A phenylalanine on one of the target's helices lies at the heart of this site, flanked by more aromatic and aliphatic side chains and an aspartate. The target is a PROP1-like PPR domain-containing protein from fabids, possibly just one domain of it, and the binder is a nanobody. Every structure here, and every gain or loss of binding, is computed rather than measured.

Target: MAMASSANKKKPKNNQTPESQFSCNLNFYSKSKDLHSAISLYDTALSQSTRLNQHHFNTLLYLCSISLNDPSTKDLSLRYGFRVFDHMVSNGIKTQ

Starting nanobody: DVQLQASGGGSVQAGGSLRLSCVASQNLEYIIALGWYRQVPGSQRERVALIFTGHTKYAGSVEGRFTISRDNAKNSIYLQMNNLKPEDSAVYYCRASSLDLYWGQGTQVTVSS

The two are predicted to dock like this:
């Protein structure tokens, strides 16, 4: 989902923090299997020093792994699969 | 708490071979990425070898000499190290994408000329 802001409704979206927005957007791109948008989101998060958690790393790695089957995303999937894994390891984040 | 235990280190003369093992306390079958890292005191950890969904990547200094592999039936990943050189001396650590990890003690490899 893309979260609507607006307290009009339901769950208070956490459209207030970069980490909450990252999680919401990442889940949406993962469900739609949109590797390019997820990678753009990831690169933006790095430039803003957004801290990622283990769920974020696992979601990115999974999306990269399923995107290997499409020749148009294979090279990108490999490059970011290795990059995200190295990032996760250098952060020392435990798996869940 | 899931743990990875690295073992198989030791002392060997240059040109020799060693096989490192890393055993997980839980099933590795669904693990997307696995890797070996090494560290010399005073330096940052260096990626040695990774498997990501069946694709491998190696540090340039070990390409052609080291082989990473996995055996899901034994919940293990391995690093076969051939033609060892003194600069390969380090503590070696393993990592997996879905397991809780701390770096632990690793396994020491010492290569003498």
């Amino acid at each position: 989902m893309a979260m609507a802001s607006s307290a009009n409704k339901k769950k208070p979206k956490n459209n207030q923090t970069p980490e909450s927005q990252f999680s919401c957007n990442l889940n949406f791109y993962s469900k739609s299997k949109d590797l390019h948008s997820a990678i753009s989101l990831y690169d933006t998060a790095l430039s803003q020093s957004t801290r990622l958690n283990q769920h974020h790393f696992n979601t990115l790695l999974y999306l990269c792994s399923i995107s290997l089957n499409d020749p148009s995303t294979k090279d990108l999937s490999l490059r970011y699969g290795f990059r995200v894994f190295d990032h996760m390891v250098s952060n020392g984040i435990k798996t869940q | 708490d899931v743990q990875l235990q690295a073992s198989g280190g030791g002392s060997v003369q240059a040109g020799g071979s060693l096989r490192l093992s890393c055993v997980a306390s839980q099933n590795l079958e669904y693990i997307i990425a696995l890797g070996w890292y090494r560290q010399v005191p005073g330096s940052q950890r260096e990626r040695v070898a990774l498997i990501f969904t069946g694709h491998t990547k190696y540090a340039g200094s070990v390409e052609g000499r080291f082989t990473i592999s996995r055996d899901n039936a034994k919940n293990s990943i391995y690093l076969q190290m051939n033609n060892l050189k003194p600069e390969d001396s380090a503590v070696y650590y393993c990592r997996a994408s879905s397991l809780d990890l701390y770096w632990g003690q690793g396994t020491q490899v010492t290569v003498s000329s």

Numbering runs sequentially along each chain, not by an antibody scheme. Substitutions are always in the nanobody, and each candidate is compared with the parent, the best design so far.

What does I32L do in CDR1?

It is expected to enhance affinity and is carried forward. Isoleucine lies against the target's Y62 and S65, and leucine keeps both while adding L61. Moving the branch one carbon outward probably suits this largely hydrophobic helix face.

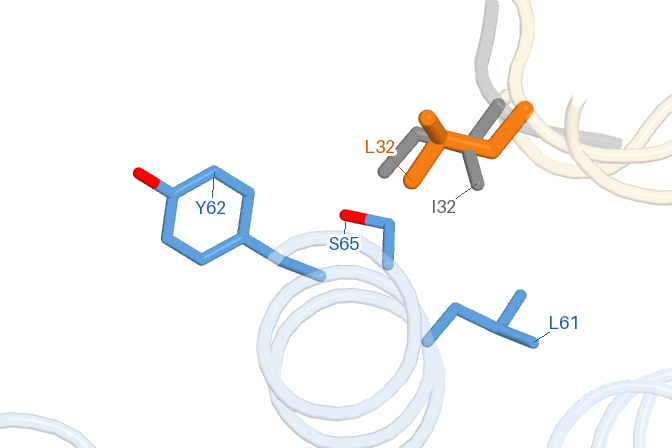
I32L beside the target's L61, Y62 and S65, with the old side chain gray, the new one orange and target residues blue. Here and below, any dashes link polar atoms that lie close in one sampled model; a bond that most other predictions lack is treated as absent in the text.

How do T53V and K57E fare together in CDR2?

Predicted binding is improved, and both pass to the parent. Valine meets the target's S65 and L68 just as threonine does, but replaces a hydroxyl with a methyl, plausibly a better neighbour for leucine. Position 57 reverses its charge and stays against the target's F82. With the partners unchanged, neither substitution can be singled out.

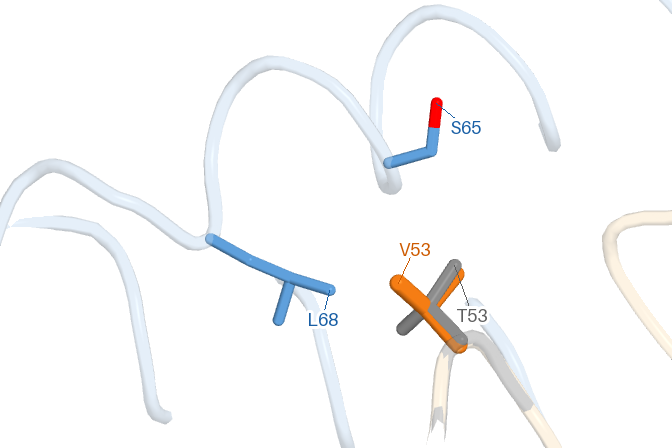
T53V with the target's S65 and L68.

What happens with Y30N in CDR1 and H55Y in CDR2?

This candidate is superior by the score and becomes the parent. Position 30 has no lasting contact either way. Histidine at 55 reaches only the target's L78, whereas tyrosine also lies against L68 and K74 and hydrogen-bonds to K74. The longer aromatic side chain is the likelier cause, though the two substitutions are not separated here.

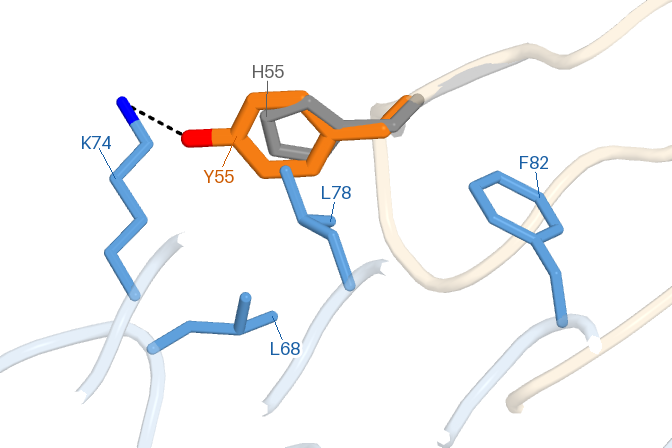
H55Y among the target's L68, K74, L78 and F82.

What is the effect of S97F in CDR3?

It is expected to reduce affinity sharply, so the parent stands. Serine rests on the target's central phenylalanine, F85. The new ring adds N58, L61 and M88, but the nanobody's L32 loses its hold on L61. Despite the extra contacts, the bulk may crowd a spot that already fits.

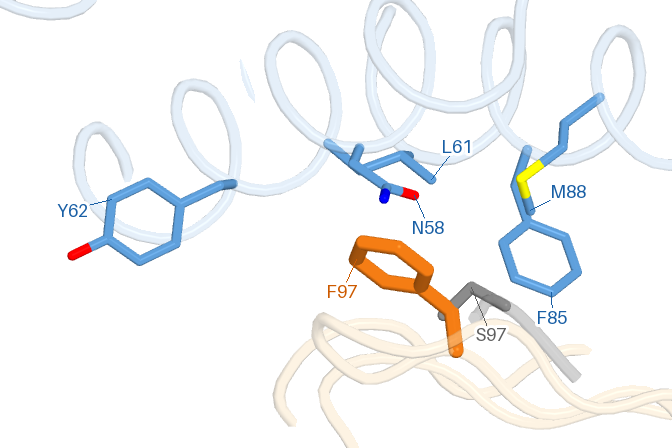
S97F with the target's N58, L61, Y62, F85 and M88.

And if S97F comes with L34A in CDR1?

Predicted binding is again greatly reduced, and neither is kept. Position 34 only grazes the target's F85 as leucine or alanine. The ring at 97 makes the same contacts as before, L32 again loses the target's L61, and the framework's W103 leaves the target's V89. Shrinking residue 34 does not offset the apparent crowding.

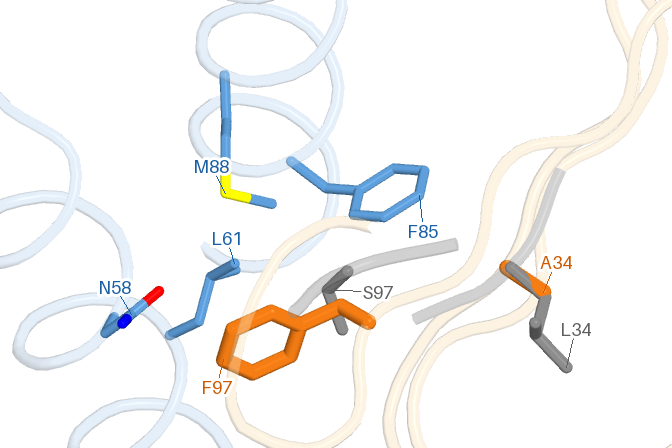
S97F and L34A with the target's N58, L61, F85 and M88.

What about E57I in CDR2 with L101F in CDR3?

The pair is far inferior by the score and is dropped. Isoleucine lies on the target's F82 as glutamate does. Leucine at 101 brushes the target's Q54, M88, G92, I93 and K94, while phenylalanine settles on M88 and G92. These contacts do not explain the loss or show which substitution causes it.

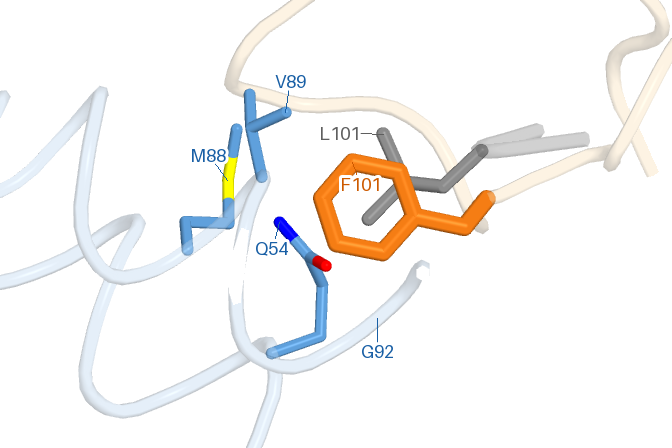
L101F near the target's Q54, M88, V89 and G92.

How does L32Y behave alongside D100Q in CDR3?

Predicted binding falls steeply, and the parent is retained. Tyrosine keeps the target's Y62 and S65 but gives up L61, while position 100 makes no stable contact before or after. The ring may fit less well than leucine, although removing the charge at 100 could also matter.

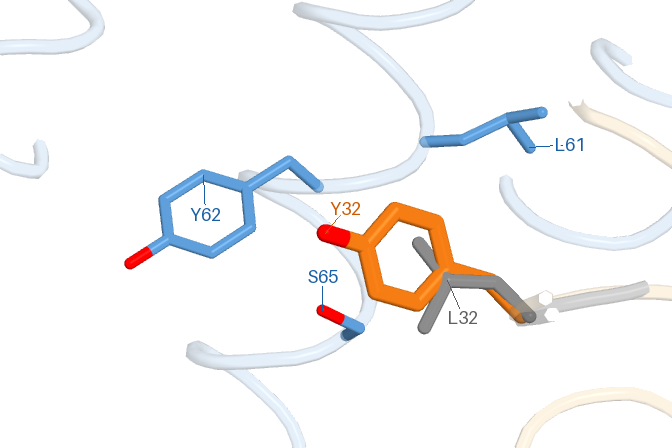
L32Y with the target's L61, Y62 and S65.

What does Y55I do in CDR2?

It is expected to reduce affinity greatly and is discarded. Isoleucine holds only the target's L78, losing L68, K74 and the hydrogen bond. A short, branched side chain seems unable to span this patch.

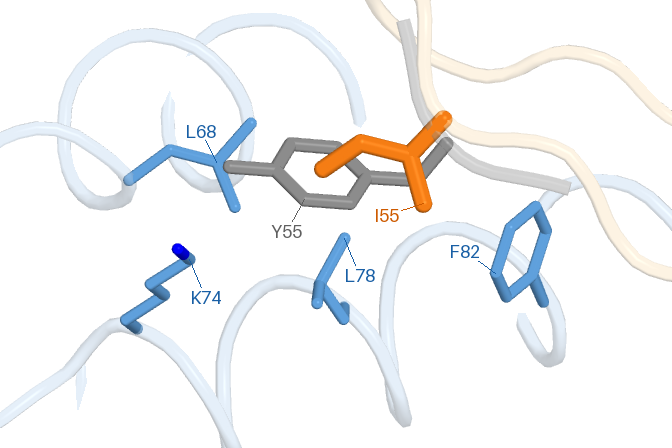
Y55I among the target's L68, K74, L78 and F82.

What follows from Y102R at the end of CDR3?

Predicted binding is essentially unchanged, and the parent keeps its tyrosine. That ring lies along the target's K94, whereas arginine just skims the target's terminal Q96, which the nanobody's W103 now also meets. This edge of the site appears tolerant of the exchange.

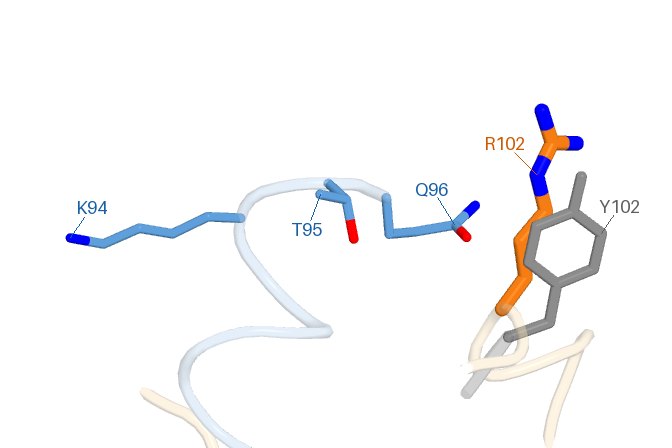
Y102R near the target's K94, T95 and Q96.

How does F52S affect the design?

It is far inferior by the score and is not adopted. In the parent, this CDR2 phenylalanine sits among the target's C64, S65, G81 and F82. With serine, no reliable binding pose emerges. The ring probably anchors the loop in the space beside the glycine, which a small polar residue would leave empty.

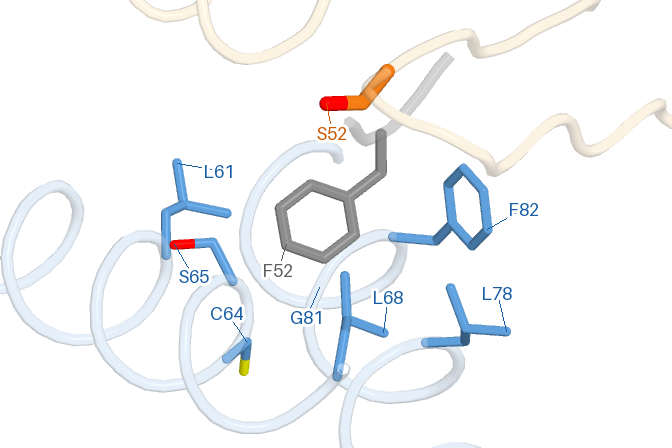
F52S, laid onto the parent's pose, with the target's L61, C64, S65, L68, L78, G81 and F82.

What is the result of Y55L?

Predicted binding is much reduced, so tyrosine stays. Like isoleucine, leucine retains the target's L78 but loses L68 and K74, hydrogen bond included. Hydrophobicity alone seems insufficient: histidine and both aliphatic residues lack tyrosine's reach and its hydroxyl.

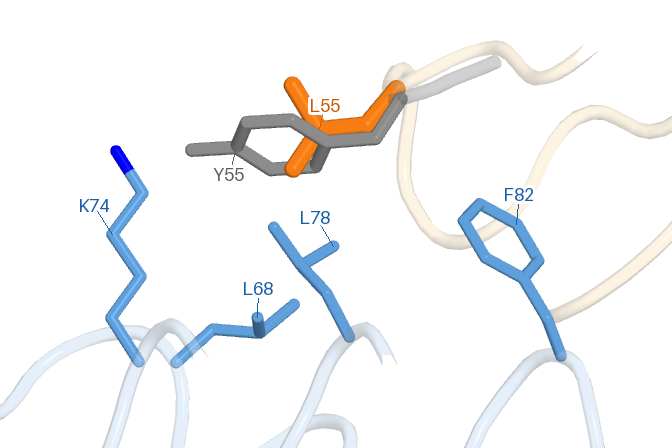
Y55L among the target's L68, K74, L78 and F82.

Where does L32I combined with D100N lead?

It is expected to reduce affinity substantially, and both are set aside. The restored isoleucine touches the target's L61 and Y62 but not S65, and asparagine at 100 only brushes the target's Q54 and N58. Of the residues tried at 32, only leucine meets L61, Y62 and S65 at once, though D100N may share in this loss.

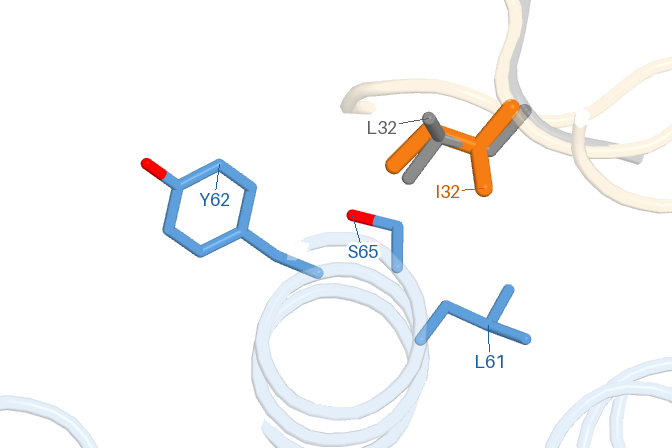
L32I with the target's L61, Y62 and S65.

What do F52L and the CDR3 substitution S98L produce?

The candidate is far inferior by the score, and the parent remains. Leucine at 52 keeps the target's G81 and F82 and picks up L68, but loses C64 and S65. Residue 98 goes from grazing the target's Q54 and N58 to resting on N58, and the nanobody's L32 loses the target's L61. Leucine may fill the aromatic ring's space poorly, but S98L could contribute too.

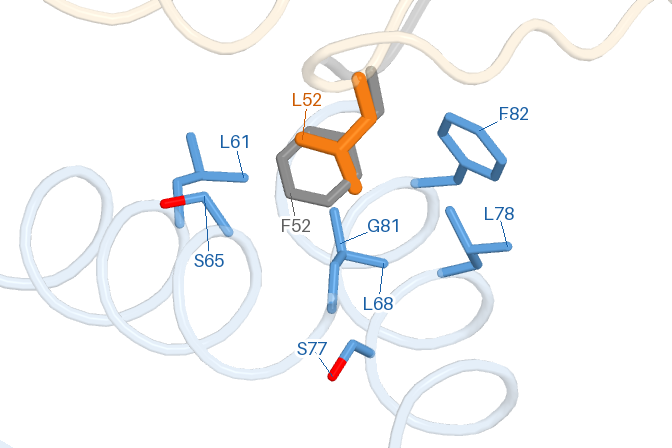
F52L with the target's L61, S65, L68, S77, L78, G81 and F82.

What does T56S do in CDR2?

Predicted binding is about the same, and the parent is left as it is. Both residues make only glancing contact with the target's F82, so threonine's methyl group probably contributes little.

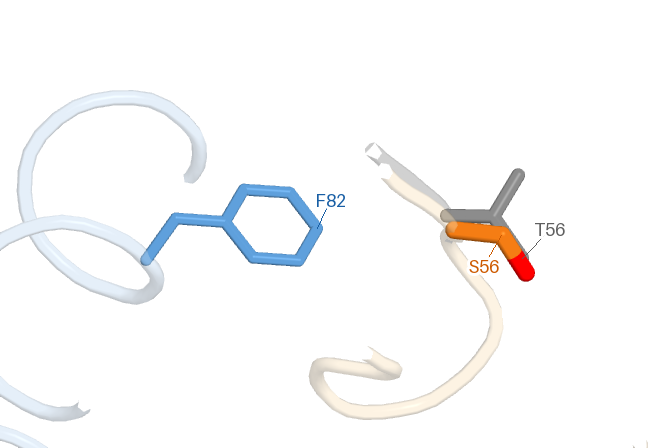
T56S beside the target's F82.

How do S97E and D100L fare in CDR3?

Predicted binding is strongly reduced, and neither is carried forward. Glutamate stays on the target's F85, and leucine at 100 gains a contact with the target's Q54. A carboxylate against an aromatic face may be costly to strip of water, but the pairing leaves the cause open.

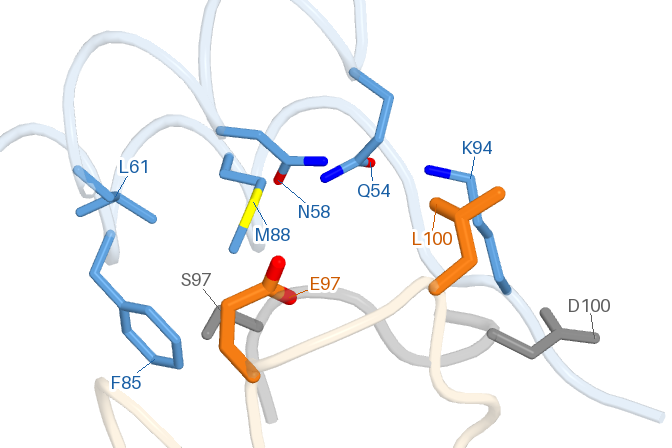
S97E and D100L with the target's Q54, N58, L61, F85, M88 and K94.

What happens when A96P accompanies Y102V in CDR3?

The pair is expected to reduce affinity markedly and is not kept. Proline presses on the target's F85, where alanine only skims F85 and M88, and valine loses tyrosine's contact with the target's K94. The pose shifts: the nanobody's Y37 loses its hydrogen bond to the target's D86, and its R95 leaves the target's V89. Proline may distort the base of the loop, though its effect is not isolated.

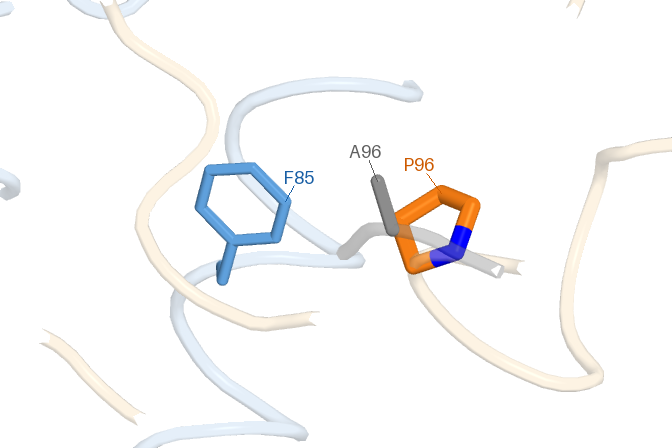
A96P beside the target's F85, with the parent laid onto the new pose.

The best design overall carries Y30N, I32L, T53V, H55Y and K57E. It is far superior to the start by the score, and its interface is predicted with confidence.

Final nanobody: DVQLQASGGGSVQAGGSLRLSCVASQNLENILALGWYRQVPGSQRERVALIFVGYTEYAGSVEGRFTISRDNAKNSIYLQMNNLKPEDSAVYYCRASSLDLYWGQGTQVTVSS

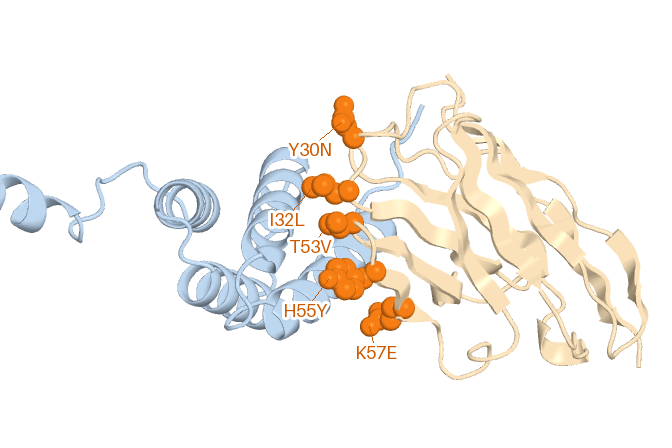
The final complex, target pale blue and nanobody pale orange, with side chains that differ from the start as orange spheres.

For this target, the predictions favor close-fitting hydrophobic side chains with a few well-placed hydrogen bonds. They favor phenylalanine at nanobody position 52, beside the target's G81 and F82, and tyrosine at 55, spanning the target's L68, K74 and L78. Leucine suits 32, against the target's L61, Y62 and S65, while V53 and E57 are supported as a pair. The target's F85 is covered by the nanobody's A33, L50 and a small residue at 97. Nearby, the nanobody's Y37 hydrogen-bonds to the target's D86 and joins R95 and W103 around the target's V89.

Serine at 56 and arginine at 102 appear tolerated. The predictions argue against shrinking 52, aliphatic residues at 55 and bulk at 97. Less certainly, since these only come in pairs, they disfavor charge at 97, proline at 96 and replacing D100. Extra contacts alone are no sign of better predicted binding.